# Side-chain replacements in a nanobody modeled against an Smr domain-containing protein

The starting design was a nanobody (VHH) modeled against a largely helical surface of an Smr domain-containing protein from an Acidobacteriota bacterium. All structures and binding effects described here were computed, and none has been tested by experiment.

Target sequence, which may be one domain of the protein: MKRDPGTTVKACIVCGNDIEDTEWQCPFCKSPQPSQATKGSFASPRKEQIRTVNLKEGLPVVEDALSSMRREISDARACRVKVLKLVHGYGSTGTGGKIKQAVQVELASMHLQGQIRMYVVGDDYAVSVAGQELRARYPELLRSRRQDFENRGITFVEL

Starting nanobody sequence: QVQLQESGGGLVQAGGSLTLSCAVSGLTVIILTMGWFRQAPGKEREFVAAIRTIEGRTYYTDSVKGRFTISRDNAKNTVFLQMNSLKPEDTAVYYCAASGELSLYLAERPDFYNYWGQGTQVTVSS

A model of the two together, with the target as the first chain:
Amino acid sequence: MKRDPGTTVKACIVCGNDIEDTEWQCPFCKSPQPSQATKGSFASPRKEQIRTVNLKEGLPVVEDALSSMRREISDARACRVKVLKLVHGYGSTGTGGKIKQAVQVELASMHLQGQIRMYVVGDDYAVSVAGQELRARYPELLRSRRQDFENRGITFVEL
Amino acid sequence: QVQLQESGGGLVQAGGSLTLSCAVSGLTVIILTMGWFRQAPGKEREFVAAIRTIEGRTYYTDSVKGRFTISRDNAKNTVFLQMNSLKPEDTAVYYCAASGELSLYLAERPDFYNYWGQGTQVTVSS
């Protein structure tokens, strides 16, 4: 049981890996981290074609992360979102890798059942034909290419 | 623990065909990518083909494209490599490999795979 404040962790907002709560820069993807805000003001929902969902928010267990993914897919579909960027981490510190694998197994099954149009794992996003075609369909994805290219902690889903 | 066992290797004349099999047992983790590699004497192990185990998407190195086909038996955890129009340069030890991750691009790299078979010899005589 952890009670030491010096051992608290958070999920990187870009790649989803567990990092120390005090980190201002992710040691894995090098992305800046926001200041620690416990009263975060979330932007109002926007009418966007592309939405980012951090499945590591709150450091959930795998089952809770999958439940959140299903809710977010359902909500995104209802809001006519076209692409979800799922942040799940790739695990070097416990649950991150398990969440990635569980998410990708479920997305593969959903794709086979026709519940999503396609998905592209972050490892393939920059160089694969599927990733290139997705960016061609949704040019807005190029705005975050520095954070997204070679990001093993994310997966894109086209609805 | 995950174990991979190849079979189906042997001696064949140029222009002939062979089918390699790779049986997966001891499944303590989910396997999402399987691949075939080969190693000729004095050369580094090189990528041949890979398949995503759930959706069946495949990828091949250029030198075997159109001649080799990777496939999977959905009822069993068995992956196949059908090798047609064999050439003497295809002579090698063929290895089956497995990974718990989905990436066809990283699937060309041996360090992407956590589990390896012992290898099966394929010899193509001229």
């Amino acid at each position: 049981m952890k009670r030491d404040p010096g051992t608290t962790v958070k999920a990187c907002i870009v790649c989803g890996n567990d990092i120390e709560d005090t980190e201002w820069q992710c040691p894995f993807c090098k992305s800046p981290q926001p200041s620690q805000a416990t009263k975060g003001s979330f932007a109002s929902p926007r009418k966007e074609q592309i939405r980012t969902v951090n499945l590591k928010e709150g450091l959930p267990v795998v089952e809770d992360a999958l439940s959140s993914m299903r809710r977010e897919i359902s909500d995104a579909r209802a809001c006519r979102v076209k692409v979800l960027k799922l942040v799940h981490g790739y695990g070097s510190t416990g649950t991150g890798g398990k969440i990635k694998q569980a998410v990708q197994v479920e997305l593969a099954s959903m794709h086979l059942q026709g519940q999503i149009r396609m998905y592209v794992v972050g490892d393939d996003y920059a160089v694969s034909v599927a990733g290139q075609e997705l960016r061609a369909r949704y040019p807005e994805l190029l705005r975050s290419r520095r954070q997204d290219f070679e990001n093993r902690g994310i997966t894109f889903v086209e609805l | 623990q995950v174990q991979l066992q190849e079979s189906g290797g042997g001696l064949v004349q140029a222009g002939g065909s062979l089918t390699l099999s790779c049986a997966v047992s001891g499944l303590t983790v989910i396997i999402l990518t399987m691949g075939w590699f080969r190693q000729a004497p004095g050369k580094e192990r090189e990528f041949v083909a890979a398949i995503r185990t759930i959706e069946g998407r495949t990828y091949y190195t250029d030198s075997v494209k159109g001649r080799f086909t990777i496939s999977r038996d959905n009822a069993k955890n068995t992956v196949f490599l059908q090798m047609n129009s064999l050439k003497p340069e295809d002579t090698a030890v063929y290895y089956c490999a497995a990974s718990g991750e989905l990436s066809l691009y990283l699937a060309e790299r041996p360090d992407f795979y956590n589990y390896w078979g012992q290898g099966t010899q394929v010899t193509v005589s001229s």

Residues are numbered sequentially along each chain, without an antibody numbering scheme. All three complementarity-determining regions (CDRs) of the binder reached the target. In CDR1, I30 and L32 rested on the helix bearing target Q101 and V105. In CDR2, I54 touched target V105 and A108, E55 hydrogen-bonded to target Y119, and R52 formed a salt bridge with target D124. CDR3, from G100 to L106, ran from target Q101 and Q104 past the strand residue Y119 to a second helical stretch around target D123, D124 and V127.

## 1. Candidate E101D

Binder E101 in CDR3 formed a salt bridge with target R152 while lying near the like charge of target D123. It was replaced with aspartate, which is one methylene shorter.

The predicted effect was negative, and the starting design remained the running best. The candidate could not be placed on the target with confidence, so its contacts were unknown. A shorter acid may reach a positive partner less easily while still being repelled by D123.

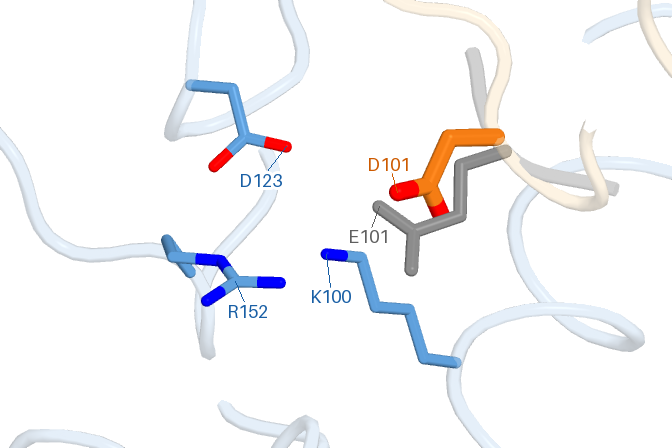
Binder replacement E101D, with the old side chain in gray, the new one in orange, and target K100, D123 and R152 in blue. Throughout, dashed lines are the polar contacts of just the one model drawn; the text follows the consensus of the predictions, so the two can differ.

## 2. Candidate L32D

In CDR1, binder L32 lay against target V105 and was changed to aspartate.

Predicted affinity was far lower, and the replacement was dropped. No reliable bound arrangement emerged. A carboxylate is costly to remove from water, and a valine offers it no hydrogen bond in return, which probably made aspartate a poor match for this nonpolar spot.

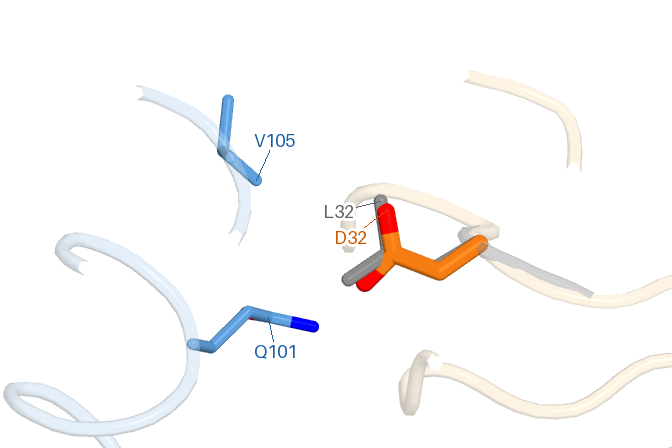
The L32D candidate laid onto the earlier design's pose, beside target Q101 and V105.

## 3. Candidate G100K

Binder G100 in CDR3 made a backbone hydrogen bond to target Q101. Lysine introduced a long, positively charged side chain where there had been none.

The replacement was predicted to improve binding, and this candidate became the running best. Binder K100 kept the backbone bond, and elsewhere binder E55 gained a hydrogen bond to target H111. The lysine had no new partner of its own, so its contacts did not explain the gain. One possibility is that replacing a flexible glycine steadied the loop.

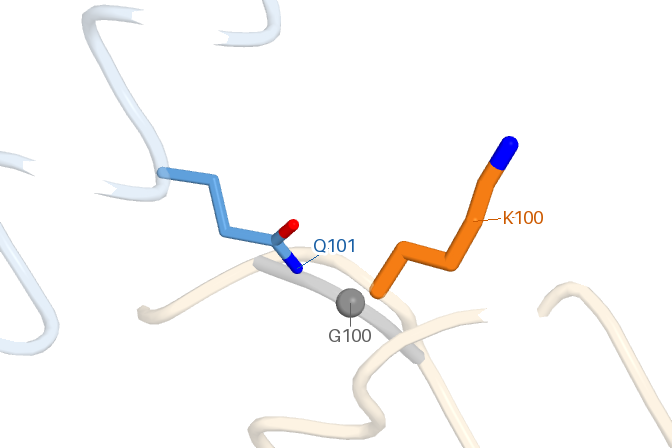
Binder replacement G100K beside target Q101.

## 4. Candidate Y105W

Tryptophan took the place of binder Y105, a CDR3 residue that leaned on target V127 and hydrogen-bonded through its backbone to target D124.

The change was computed to be unfavorable, leaving the G100K design as the running best. W105 retained both interactions, so the contacts gave no clear cause. The larger fused ring may have been harder to accommodate.

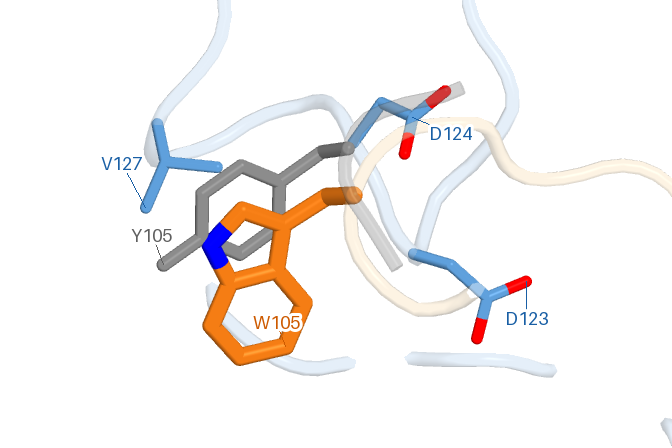
Binder replacement Y105W with target D123, D124 and V127.

## 5. Candidate L104V

Binder L104 in CDR3 engaged the target through a backbone hydrogen bond to D124. It was shortened to valine.

Predicted affinity was about the same, and the replacement was not carried forward. V104 preserved the bond, although binder L32 lost a contact it had with target Q101 in the running best. An interaction made by the main chain plausibly depends little on which of these side chains is attached.

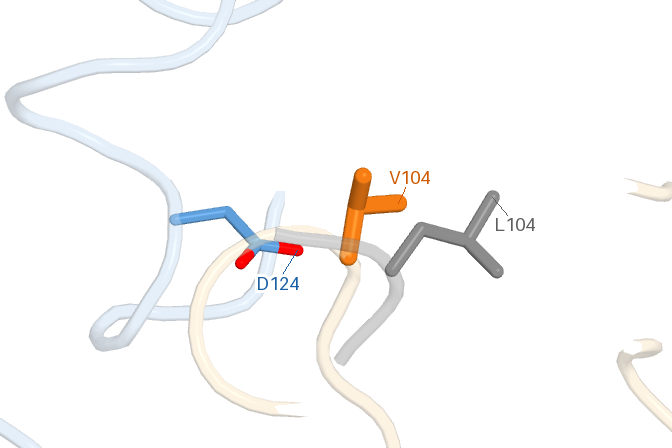
Binder replacement L104V next to target D124.

## 6. Candidate E55F

In the running best, binder E55 in CDR2 touched target A108 and Y119 and hydrogen-bonded to target H111 and Y119. It was replaced with phenylalanine.

This was predicted to impair binding severely, and E55 was retained. The model found no dependable placement for the candidate. A phenyl ring cannot reproduce the carboxylate's hydrogen bonds to histidine and tyrosine, and their loss was a likely cause.

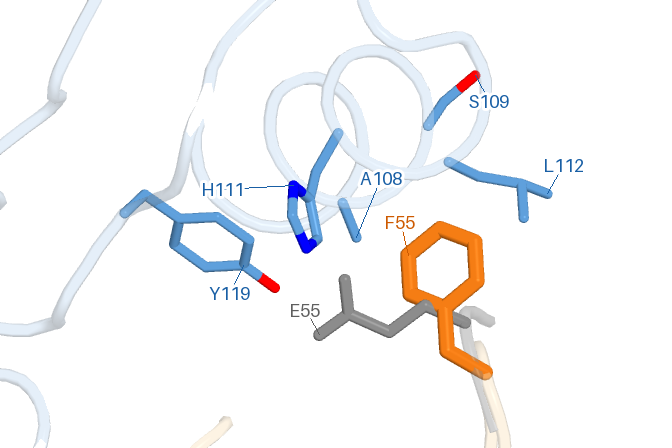
Binder replacement E55F among target A108, S109, H111, L112 and Y119.

## 7. Candidate E55Y

Binder E55, with its hydrogen bonds to target H111 and Y119, was next changed to tyrosine, an aromatic residue bearing a hydroxyl group.

The predicted effect was strongly negative, and the running best stood. The bound arrangement was again uncertain. Although a hydroxyl can form hydrogen bonds, it is uncharged and sits at the end of a rigid ring, so it probably could not stand in for the carboxylate.

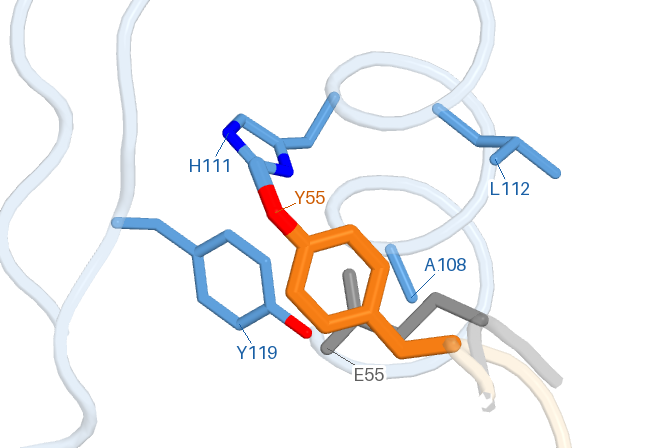
Binder replacement E55Y with target A108, H111, L112 and Y119.

## 8. Candidate E55I

Isoleucine, a compact branched hydrocarbon, replaced binder E55 where it met target A108, H111 and Y119.

Predicted affinity was much lower, so the glutamate stayed. This candidate also lacked a trustworthy pose. Since aromatic and aliphatic residues fared alike, the simplest inference was that the loss of the carboxylate mattered more than ring bulk.

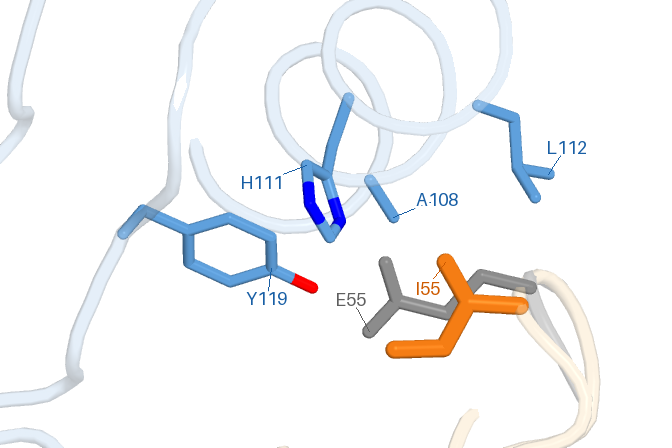
Binder replacement E55I with target A108, H111, L112 and Y119.

## 9. Candidate I30N

In the running best, the steady contact of binder I30 in CDR1 was a backbone hydrogen bond to target Q101. The residue was changed to the polar asparagine.

The replacement was predicted to be harmful and was discarded. N30 kept the bond and also lay against target Q101 and V105, so lost contacts were not the explanation. An amide may suit the neighborhood of V105 less well, or isoleucine's shape may have helped to position the loop.

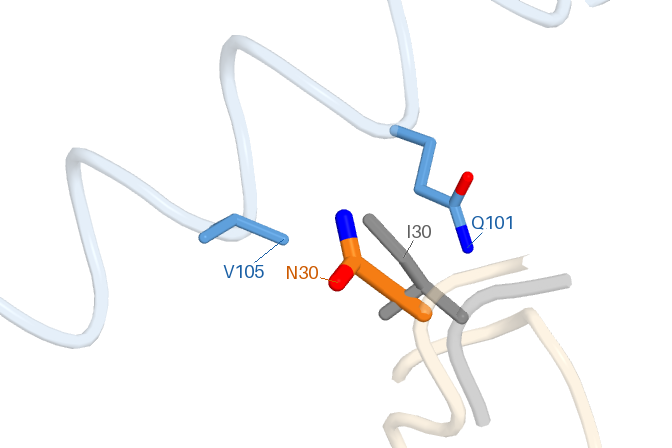
Binder replacement I30N beside target Q101 and V105.

## 10. Candidate L102I

Binder L102 in CDR3 rested against target Q104. Replacement with isoleucine kept the size and nonpolar character but moved the branch point closer to the backbone.

The change was computed to be favorable, and the running best now carried G100K and L102I. I102 touched target Q104, Y119 and V121 and formed a backbone hydrogen bond to Q104. Binder L32 also shifted its contact from target Q101 to Q104. The new shape seemed to fit better between the target's helix and strand, perhaps settling the binder's backbone within bonding distance.

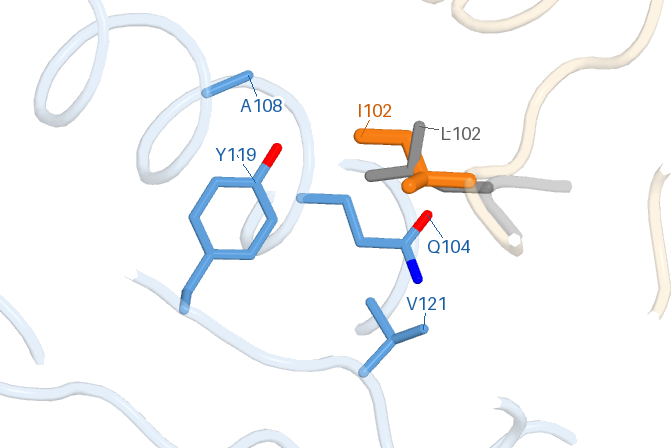
Binder replacement L102I among target Q104, A108, Y119 and V121.

## 11. Candidate R57S

Binder R57 in CDR2 had no consistent contact with the target. It was replaced with the small, neutral serine.

Predicted affinity was higher, and R57S joined G100K and L102I in the running best. S57 had no lasting partner on the target either, so direct contacts could not account for the result. An indirect effect on loop conformation or overall charge was possible.

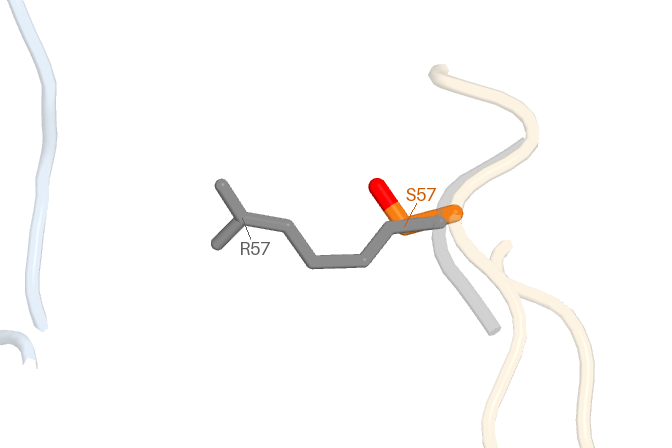
Binder replacement R57S, with no target residue near enough to be drawn.

## 12. Candidate L32F

Binder L32 in CDR1 now sat against target Q104 and V105. Phenylalanine kept the position hydrophobic while enlarging it.

The replacement was computed to be highly unfavorable and was not kept. No bound pose could be assigned with confidence. The ring may have been too large for the space against the helix. Together with L32D, this suggested that the site needed both nonpolar character and moderate size.

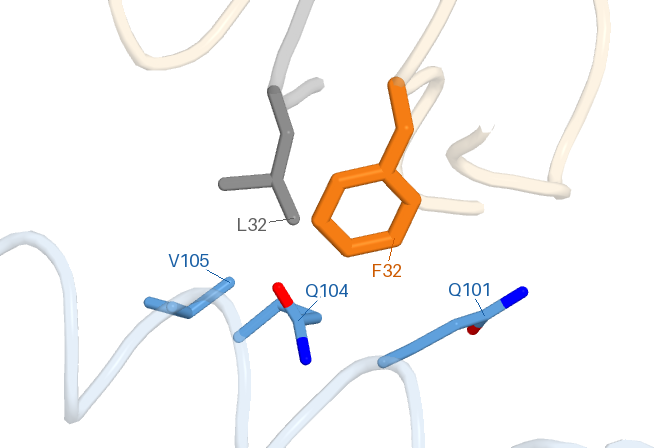
Binder replacement L32F with target Q101, Q104 and V105.

## 13. Candidate Y105M

Flexible methionine replaced binder Y105, which still contacted target V127 and made its backbone hydrogen bond to target D124.

The change was predicted to be harmless but brought no clear gain, so the running best kept tyrosine. M105 held the bond and touched target D124, V127 and S128. An aromatic ring thus appeared unnecessary, and methionine may have adapted to a surface that suited the bulkier tryptophan less well.

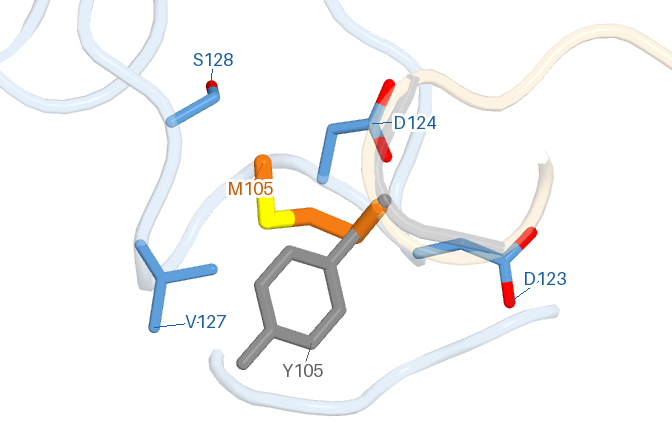
Binder replacement Y105M with target D123, D124, V127 and S128.

## 14. Candidate K100G

In the running best, binder K100 both lay against target Q101 and hydrogen-bonded to it through the backbone. This candidate restored the original glycine.

The reversal was predicted to impair binding, and lysine was retained. G100 kept only the backbone bond. Elsewhere, binder L32 lost its contact with target Q104, and binder I102 lost its backbone bond to that residue. These changes suggested that a side chain at binder position 100 helped to seat the neighboring parts of the interface.

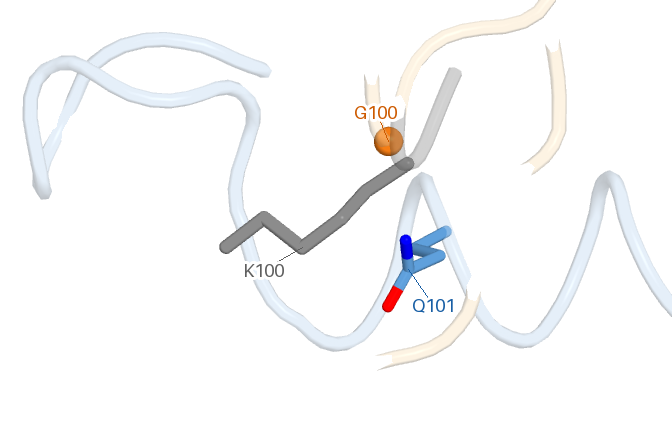
Binder replacement K100G beside target Q101.

## 15. Candidate K100R

Arginine, also long and positively charged, replaced binder K100 at its contact with target Q101.

The predicted effect was about neutral, and the running best was unchanged. R100 still lay against Q101, but the backbone bond to that residue gave way to a hydrogen bond with the main chain of target T95. The exchange may have balanced out, with either long side chain able to support the loop.

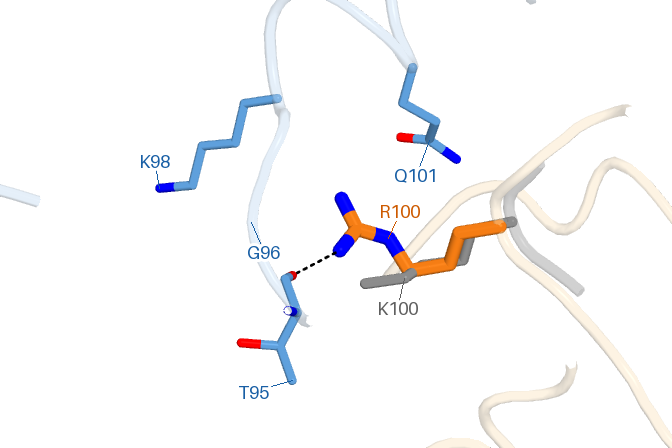
Binder replacement K100R with target T95, G96, K98 and Q101.

## 16. Candidate I30L

Binder I30 in CDR1 now touched target V105 in addition to making its backbone hydrogen bond to target Q101. It was changed to its isomer, leucine.

Predicted affinity was far lower, and isoleucine stayed. L30 kept both interactions, but the surrounding interface changed. Binder L32 moved from target Q104 to Q101, binder K100 no longer rested against target Q101, and binder I102 lost its backbone bond to target Q104. Neither leucine nor asparagine branches at the beta carbon, so isoleucine's shape may have been what held the binder in register along the helix.

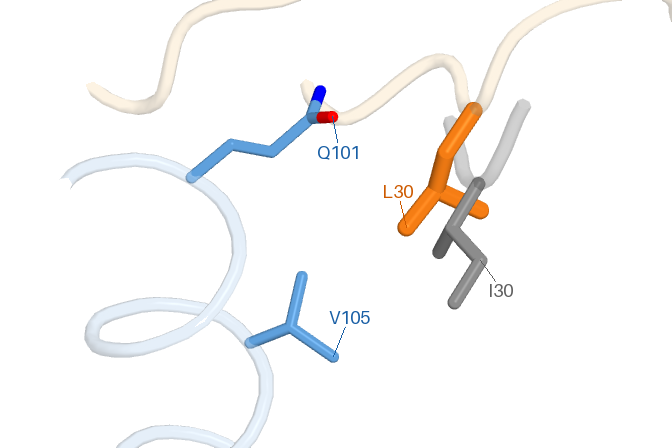
Binder replacement I30L beside target Q101 and V105.

## The final design

The best design overall carried R57S, G100K and L102I. Its predicted binding was far better than that of the starting design, and its interface was modeled with moderate confidence.

Final nanobody sequence: QVQLQESGGGLVQAGGSLTLSCAVSGLTVIILTMGWFRQAPGKEREFVAAIRTIEGSTYYTDSVKGRFTISRDNAKNTVFLQMNSLKPEDTAVYYCAASKEISLYLAERPDFYNYWGQGTQVTVSS

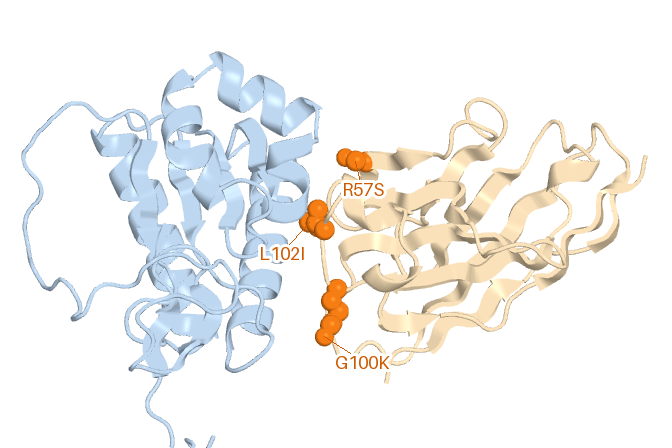
The whole final complex, with the target in pale blue, the binder in pale orange and the side chains that differ from the start as orange spheres.

## What the predictions favor against this target

Along the helix bearing target Q101, Q104 and V105, the predictions favored aliphatic side chains of particular shapes: isoleucine at binder position 30, leucine at 32, and isoleucine at 102, which also reached target Y119 and V121. Leucine and isoleucine were not interchangeable, and the preferred isomer depended on the site. Binder I54 added nonpolar contact with target V105 and A108 but was never varied.

Among the polar positions, they favored glutamate at binder 55, hydrogen-bonded to target H111 and Y119. Glutamate was also preferred to aspartate at binder 101, where in the final model it formed a salt bridge with target K100. Binder position 100 did better with lysine than with glycine, and arginine served about as well, although the role of charge was not isolated. Away from the contacts, serine was preferred to arginine at binder 57.

Target D124 was held by hydrogen bonds from binder S103 and the backbones of L104 and Y105, while binder L106 lay against target D123. This stretch was more tolerant, accepting valine at 104 or methionine at 105 with little predicted change.

The predictions argued most strongly against aromatic or aliphatic residues at binder 55, an acid or a bulky ring at 32, and leucine at 30. They also disfavored asparagine at 30, glycine at 100, aspartate at 101 and tryptophan at 105.